A tryptophan on an exposed loop is the most distinctive residue of this site: a broad, flat ring in a patch of greasy side chains, with charged residues scattered around it. It belongs to the DNA specificity protein of a restriction modification system from Veillonella, and the sequence used here may be only one domain of it. Proteins of this kind tell such a system which DNA sequence to recognise.

Target sequence: MSKEKRRVPKLRFPGFTEDWEQRKLNDFGIATGGTSIESEFVDGGTYKVINIGSYSEESVYNDQGLRVNKTDKTKSRILNKYDLTMILNDKTASGNIIGRVLLIDQDNTYVYNQRTERIEVDTKDFLPMFLYHMLNAPEQRKYIVKASQGNTQIYVNWSTISNIDYMIPQLLLEQEKIANLFSLINKDITLHQ

The binder is a 92-residue miniprotein.

Starting sequence: DDDINKLKVDLKIKKVDDELTVSVKVTSPDGISAKAIISDPDISDEELVVQALLKVVEKYGKKSGKKPNKKELLLQVLSGLDFDVLFYFSDQ

Structure prediction before any mutation:
């Protein structure tokens, strides 16, 4: 990042003049990969499982009906409100799902499976809702898709994508206004069905 | 993967006489265009942008002769406002 190059978006809400910063995916928080919890699946379990089928093409949670209880294998996989989860594989080479992110909306409700990376967001620097919208934006998702491996089914390793660069507003308030805009846009799309 | 006929979107947010104004113009590759300009001091900046987008989509639908499939038109307009449009300023 050269000091000679300005990093200012073409479109901005009024009142923001700070340069955006280049930040890496690994900067957004503490990332922890999942391992298989399929041995723990149980009808009527307390916790909802997040797996690849939990990710819609609109990056919203889709309940697959899979459940677990809190056990020695699952207790470290319980997600907190404002965590992000990124799916690291796809059933097709098209890449429509790989790299999509869910924003966890409730404590003590979800457990994540293998092929999923949990990001405990560093909220000093990043608004989780902003990262959710940014990482799910079609042009931003292309960086993950380009880094994928495989033929008919594709995947990424976190170590491969953790150094991808993103341009981020320095101010949390600017992040918030952008996140609010995209949340409102998504709400209006749903209502116009 | 890419839309064959993406809409070009020009969005401006300005302060005029202490009131925020959002102007949105969409132009199809074949030159059909629509424009909306909205001010409303009683709603947030974010909602003002959304209302301007909805209005321009409606106007574009009428001019283009399409039945109003507002969801499809809104998605076409929104594809021009994703974060990549916001990030095309770097000279790297």
């Amino acid at each position: 990042m050269s000091k000679e190059k300005r990093r200012v978006p073409k479109l901005r809400f009024p009142g923001f003049t700070e340069d955006w910063e280049q930040r890496k995916l690994n900067d957004f928080g503490i990332a922890t990969g999942g391992t298989s919890i399929e041995s723990e699946f149980v009808d009527g379990g307390t916790y909802k499982v997040i797996n690849i089928g939990s990710y819609s093409e609109e990056s919203v949670y889709n309940d697959q009906g899979l459940r677990v209880n809190k056990t020695d294998k699952t207790k470290s996989r319980i997600l907190n409100k404002y965590d992000l989860t990124m799916i690291l594989n796809d059933k097709t080479a098209s890449g429509n799902i790989i790299g999509r992110v869910l924003l966890i909306d409730q404590d003590n409700t979800y457990v994540y499976n293998q092929r999923t990376e949990r990001i405990e967001v560093d909220t000093k620097d990043f608004l989780p809702m902003f990262l959710y919208h940014m990482l799910n934006a079609p042009e931003q998702r292309k960086y993950i898709v380009k880094a994928s491996q495989g033929n008919t089914q594709i995947y990424v390793n976190w170590s491969t994508i953790s150094n991808i660069d993103y341009m981020i507003p320095q101010l949390l308030l600017e992040q918030e206004k952008i996140a609010n805009l995209f949340s409102l846009i998504n709400k209006d799309i749903t209502l116009h069905q | 993967d890419d839309d064959i006929n993406k809409l070009k979107v020009d969005l401006k947010i300005k302060k005029v006489d202490d009131e925020l104004t959002v102007s949105v113009k969409v132009t199809s590759p074949d030159g059909i265009s629509a424009k909306a300009i909205i001010s409303d001091p009683d709603i947030s900046d974010e909602e003002l942008v959304v209302q301007a987008l909805l209005k321009v989509v409606e106007k574009y639908g009428k001019k283009s002769g399409k039945k109003p499939n507002k969801k499809e038109l809104l998605l076409q307009v929104l594809s021009g406002l994703d974060f990549d449009v916001l990030f095309y300023f770097s000279d790297q």

What does the binder place against the site? The tryptophan is the target's W20, touched by F87 in the binder's C-terminal tail. Strand 1 of the binder lays L11 and I13 near the target's L11, F13 and P14. Helix 1 brings E46 to the target's K177, and helix 2 runs its leucines along I185 and I189. All structures here are modelled, and the direction of every binding change is a computed prediction that no experiment has confirmed.

What happens if strand 1 takes I13→M and helix 2 takes F83→D? I13 touches the target's F13 and P14, while F83 lies among H133, M134, A137, Q140 and F182.

Result: The modelled interface improves, and both replacements join the parent sequence. M13 now reaches L11 and R12 as well as F13 and P14, probably because methionine is longer and more flexible than isoleucine. D83 gives up the greasy contacts and sits near E139, a like charge, so its share in the gain is unclear.

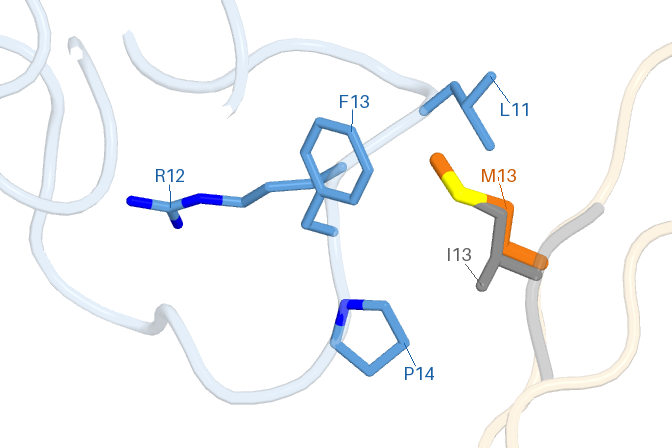
Strand 1 with I13→M, the old side chain gray, the new one orange, and the target's L11, R12, F13 and P14 blue. The close-ups each come from a single predicted structure, whose polar contacts are dashed; the description keeps to bonds found in a majority of the models.

What if helix 2 takes L75→F and the tail takes Y88→H? L75 only grazes I189. Y88 is busier, lying among W20, F130, M134, A137, Q140, I178 and F182, with a side-chain hydrogen bond to the backbone of M167.

Result: This pair is predicted to impair binding, so the parent sequence stands. F75 finds A137, P138 and F182, but H88 is left with only slight contact at D165, Y166 and M167. A likely reason is that the smaller, more polar histidine cannot replace tyrosine's broad ring.

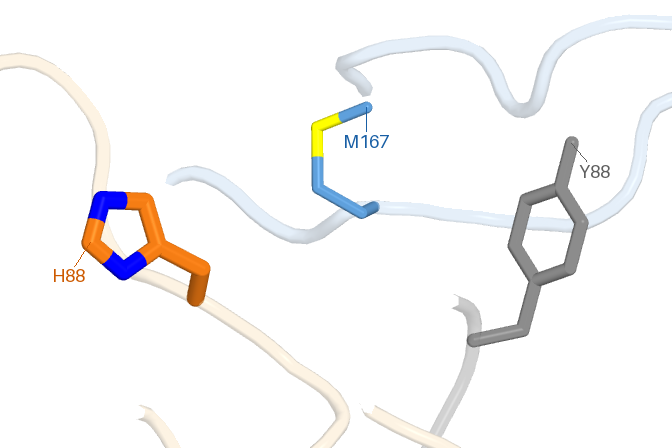
Y88→H in the binder's tail, with the target's M167.

Can helix 1 accept L53→R while the tail takes F87→L? L53 lightly touches I185, and F87 rests on P9 and W20.

Result: The round underperforms badly in silico, and neither replacement is kept. The model offers no placement reliable enough to read new contacts from. Arginine's charge beside a greasy isoleucine may be part of the problem, though the two changes cannot be separated.

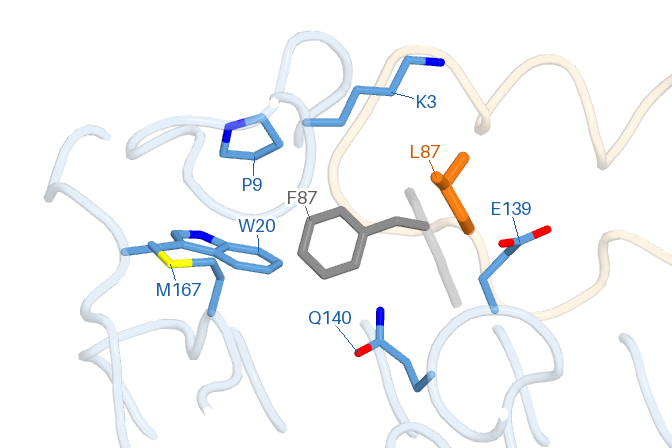
F87→L in the tail, near the target's P9, W20, Q140 and M167.

How does helix 2 respond to L74→D together with L75→F? Both leucines make only light contact with I189.

Result: The pair is predicted to bind more weakly, and the parent sequence is unchanged. F75 now meets I185, but D74 has no lasting contact with the target, perhaps because a charged aspartate gains little beside isoleucine. The binder also shifts, and D82 loses a salt bridge to K10.

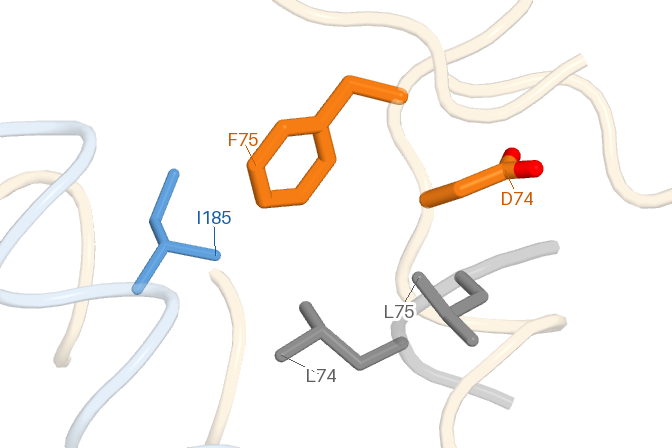
L74→D and L75→F on helix 2, with the target's I185.

What if M13→R on strand 1 is combined with K71→L on helix 2? M13 covers L11, R12, F13 and P14; K71 lies along I189 and Q193.

Result: Predicted to be strongly deleterious, this pair is dropped. No trustworthy placement emerges, so the new contacts are unknown. One plausible cause is that arginine brings a positive charge to a greasy patch that already holds the target's R12.

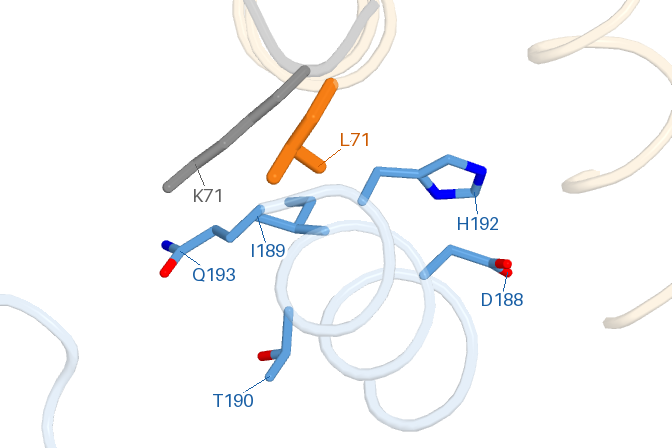
K71→L on helix 2, near the target's D188, I189, H192 and Q193.

What do four replacements do together: L11→M on strand 1, E46→D on helix 1, and F89→Y and Q92→R in the tail? L11 meets its namesake, the target's L11. E46 touches F13, K177, N180 and L181 and forms a salt bridge with K177. F89 sits against F182 and I185, and Q92 grazes E57.

Result: The modelled interface deteriorates sharply, and the parent sequence is retained. M11 keeps its contact, Y89 moves to M167, and R92 finds Y143. D46 touches N180, L181 and L184 but loses F13 and K177, as might be expected of a shorter acid. With four changes at once, the blame cannot be assigned.

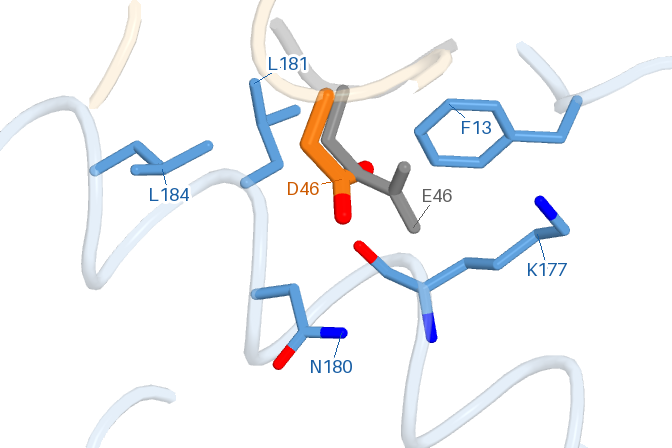
E46→D on helix 1, with the target's F13, K177, N180, L181 and L184.

Does strand 1 tolerate L11→A with M13→L? L11 touches the target's L11, and M13 spans L11, R12, F13 and P14.

Result: The pair is predicted to bind more weakly and goes no further. A11 still meets L11, and L13 keeps everything except R12. The likeliest reading is lost greasy surface, since alanine is much smaller than leucine.

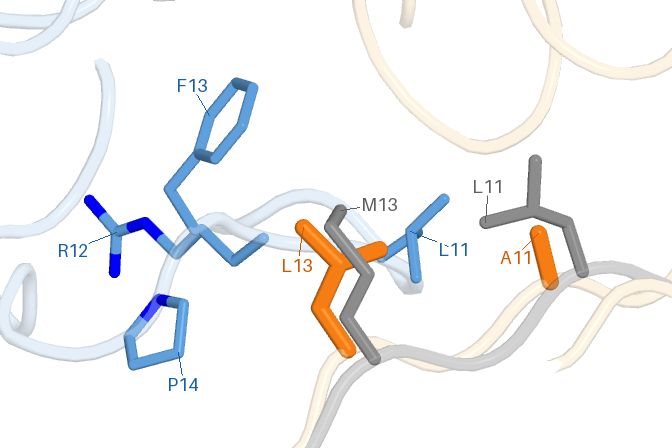
L11→A and M13→L on strand 1, with the target's L11, R12, F13 and P14.

What if E46→K reverses a charge on helix 1 while L86→F enlarges a side chain in the tail? E46 holds its salt bridge to K177 beside F13, N180 and L181; L86 touches the target's L11.

Result: In silico, this round falls far below the parent sequence, which stays in place. No dependable placement is found. Lysine facing K177 would put two positive charges together, a reasonable suspect, but the change at L86 is not cleared.

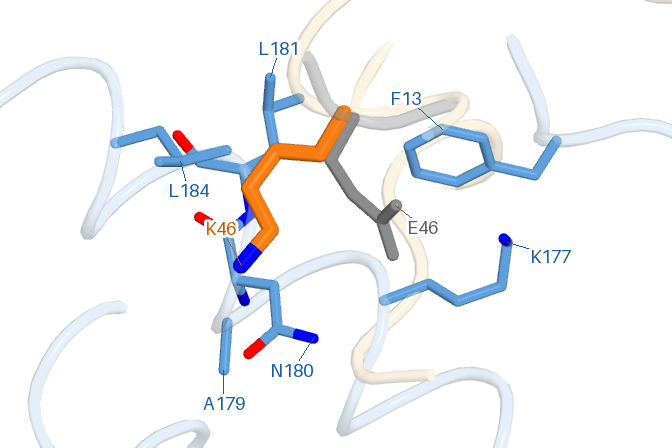
E46→K on helix 1, near the target's F13, K177, N180 and L181.

How do L20→K on strand 2 and F89→V, S90→N and Q92→H in the tail fare together? L20 rests on P14, F89 on F182 and I185, while S90 grazes P138 and Q92 grazes E57.

Result: Binding is predicted to be much weaker, and all four are discarded. None of the new side chains holds a lasting contact with the target. Valine's smaller size may explain the loss at position 89, and lysine's charge the loss at position 20.

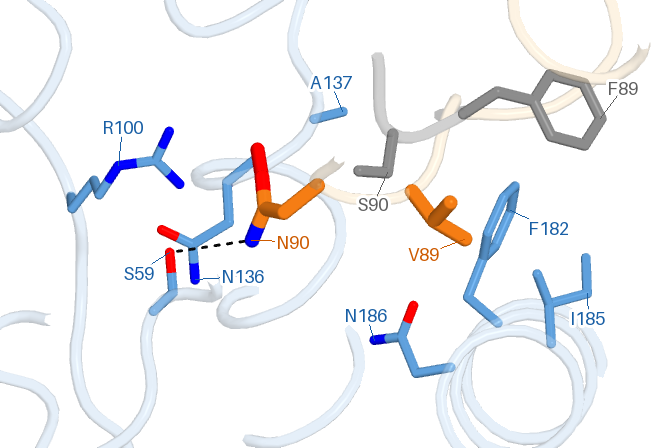
F89→V and S90→N in the tail, near the target's A137, F182, I185 and N186.

What follows from E46→R on helix 1 and L78→D on helix 2? E46 has the same contacts as before, centred on K177, and L78 sits against I185.

Result: The interface is predicted to suffer heavily, so the parent sequence is untouched. Again the model settles on no reliable placement. Arginine, like lysine, would set positive against positive at K177, but aspartate beside I185 could also contribute.

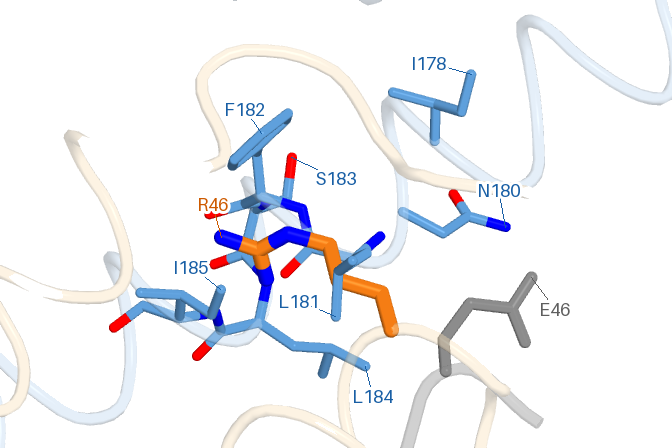
E46→R on helix 1, near the target's N180, L181, L184 and I185.

What if L78 on helix 2 becomes arginine instead, L78→R, with S90→I in the tail? L78 touches I185, and S90 brushes P138.

Result: This round outperforms the parent sequence in silico, and both replacements are carried forward. R78 rests on F182 and I185 and forms a hydrogen bond to N186, while I90 has no steady contact. Arginine probably suits the spot because its long stem can lie on greasy residues while its polar end finds a partner.

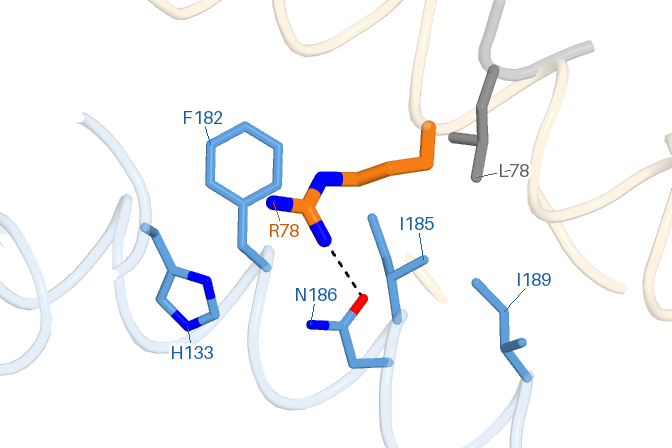
L78→R on helix 2, with the target's F182, I185, N186 and I189.

What do M13→G and R78→P do to the new parent sequence? M13 now touches L11, F13 and P14; R78 has the contacts just described.

Result: The pair is predicted to be severely deleterious and is rejected. Neither new residue keeps lasting contact with the target. Glycine has no side chain to cover the greasy patch, and proline has no polar end to replace arginine's, which probably accounts for much of the loss.

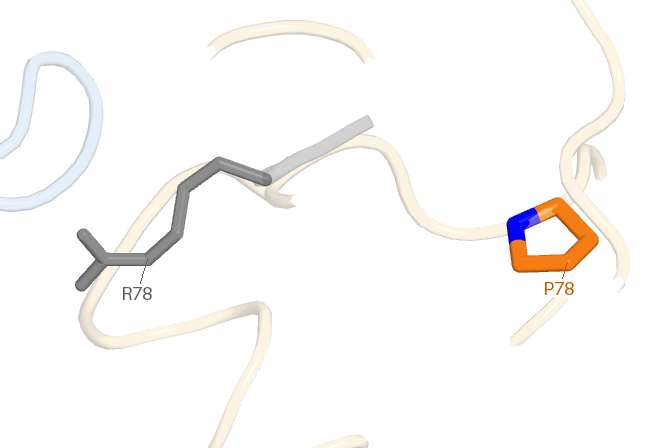
R78→P on helix 2, with no target residue close enough to be drawn.

What of V50→Y on helix 1, N69→T in the loop before helix 2, and L75→K and D82→L on helix 2? V50 touches L184, L75 touches I189, D82 touches A137, and N69 has no steady contact.

Result: The modelled interface improves, and all four enter the parent sequence. Y50 covers L184, I185 and D188 and hydrogen-bonds to D188. K75 keeps I189 and gains a salt bridge to E58, L82 adds F182 to A137, and T69 still touches nothing. Opposite charges at K75 and E58 offer one likely reason, though no single replacement can claim the gain.

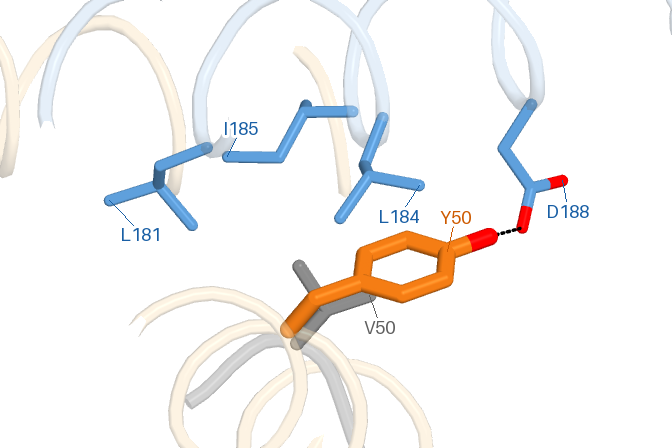
V50→Y on helix 1, with the target's L181, L184, I185 and D188.

Can a large aromatic ring serve at position 46, with E46→W on helix 1 and D84→Q on helix 2? E46 has its salt bridge to K177, a hydrogen bond to N180, and contacts with F13 and L181. D84 rests on the target's L11, with backbone-to-backbone hydrogen bonds to K10 and L11.

Result: The pair is predicted to impair binding, and the parent sequence remains. W46 touches the same four residues, and Q84 keeps all of D84's contacts. What disappears is the salt bridge and the hydrogen bond at position 46, a likely cause because tryptophan carries no charge.

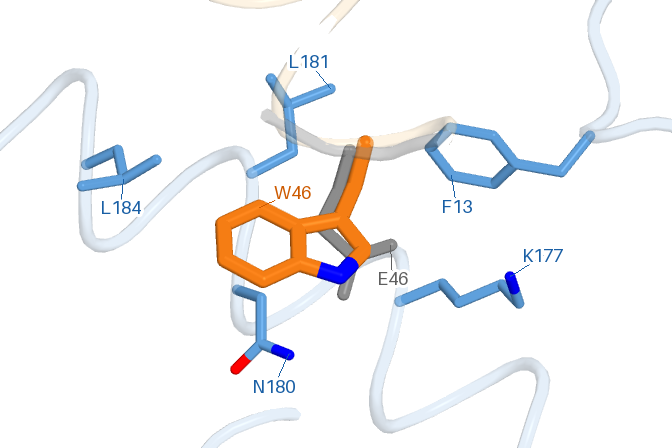
E46→W on helix 1, with the target's F13, K177, N180, L181 and L184.

What if K75→D on helix 2 is paired with L86→M in the tail? K75 bridges to E58 and touches I189; L86 sits among W20, F130 and M134.

Result: The parent sequence is predicted to bind more tightly than this variant, so it stays. D75 merely brushes I189, and M86 trades W20 for H133. Aspartate has the same charge as E58 and cannot form the salt bridge, which probably matters; R78 loses its own bridge to E58 too.

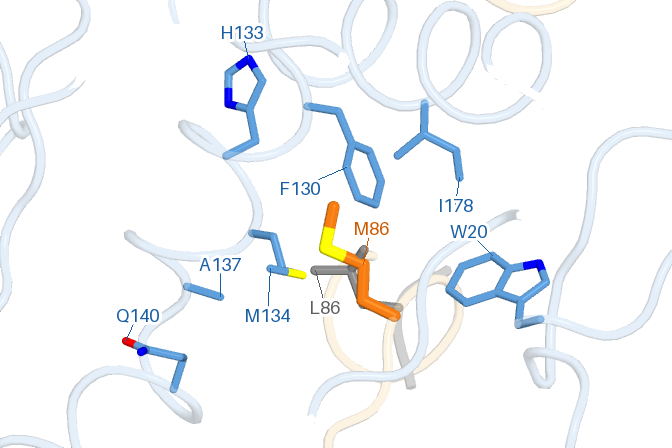
L86→M in the tail, with the target's W20, F130, H133 and M134.

How does the interface take K70→E and L81→K on helix 2 with L86→I and Q92→D in the tail? K70 forms a salt bridge with D188, and L81 touches F182. L86 sits among W20, F130 and M134. Q92 touches Y143, I164 and D165 and hydrogen-bonds to the backbone of D165.

Result: The computed interface becomes far worse, and none of the four is kept. E70, K81 and D92 all lack lasting contact, while I86 moves to I178 and F182. Reversing the charge opposite D188 is one probable fault among several.

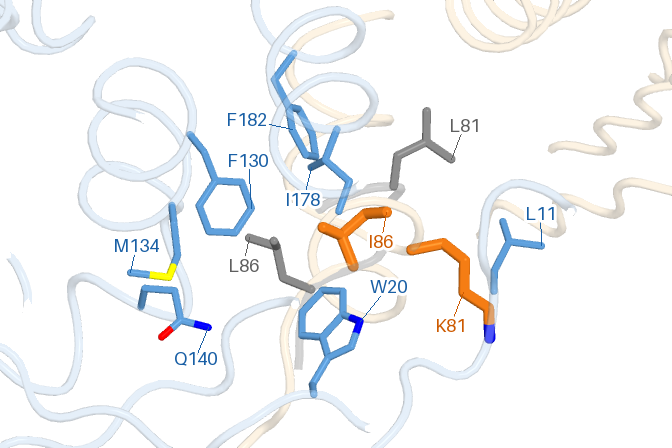
L81→K on helix 2 and L86→I in the tail, with the target's W20, F130, M134 and F182.

Finally for this stretch of the binder, what if V85→L at the end of helix 2 meets F87→A in the tail? V85 touches L11, I178 and F182. F87 lies on R7, V8, W20 and M167, and its backbone hydrogen-bonds to Q140.

Result: The pair is predicted to be neutral, and without a gain the parent sequence is kept. L85 retains L11 and F182; A87 still touches V8, W20 and M167, adds P9, and keeps the backbone hydrogen bond. Alanine's lost bulk may be offset elsewhere, but the contacts do not settle it.

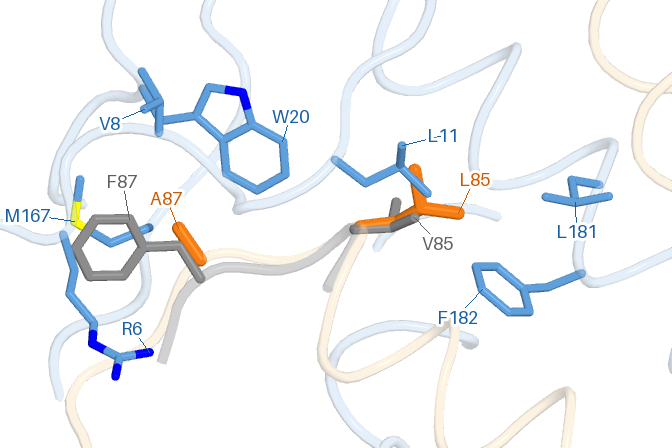
V85→L and F87→A, with the target's V8, L11, W20, M167 and F182.

Which design ends up ahead? It is the parent sequence as it stood after V50→Y, N69→T, L75→K and D82→L, which also carries I13→M, F83→D, L78→R and S90→I. It is predicted to bind far better than the starting design, with a confidently modelled interface.

Final sequence: DDDINKLKVDLKMKKVDDELTVSVKVTSPDGISAKAIISDPDISDEELVYQALLKVVEKYGKKSGKKPTKKELLKQVRSGLLDDVLFYFIDQ

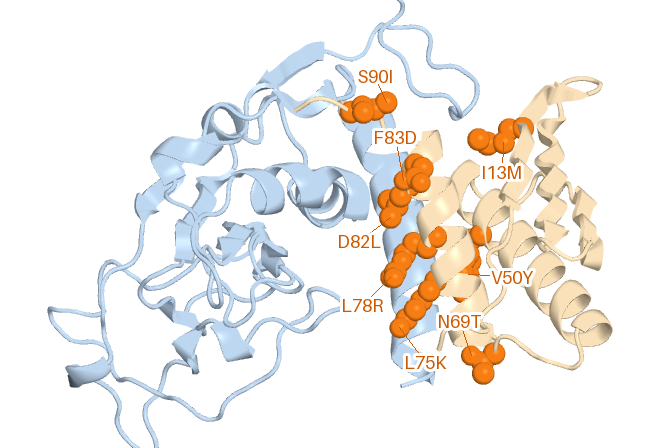
The whole final complex, target pale blue and binder pale orange, with the side chains that differ from the start as orange spheres.

What, then, does this target want from a binder? The predictions favor a greasy strand 1: leucine at position 11 and methionine at 13, against the target's L11, F13 and P14. Arginine and glycine at 13 both fell in heavily losing rounds, and leucine there in a milder one, always with partners.

Position 46 favors glutamate, facing K177 and N180. Aspartate, lysine, arginine and tryptophan all lost, each in company, which makes charge and length together the best guess. Helix 2 favors long basic side chains near the acids E58 and D188: lysine at 70 and 75, and arginine at 78, where the stem also covers F182, I185 and I189. Phenylalanine and aspartate at 75, and aspartate and proline at 78, appeared only in losing rounds. Tyrosine at 50 looks useful beside L184 and D188, but it arrived with three other changes.

In the tail, leucine at 86 and tyrosine at 88 were never bettered, while the full ring at 87 may be dispensable, since alanine there, paired with leucine at 85, cost nothing. What the predictions advise against is positive charge near K177, acid near E58 or D188, and charge at greasy contacts such as positions 20, 53 and 81, with the caution that no round tested any of these alone.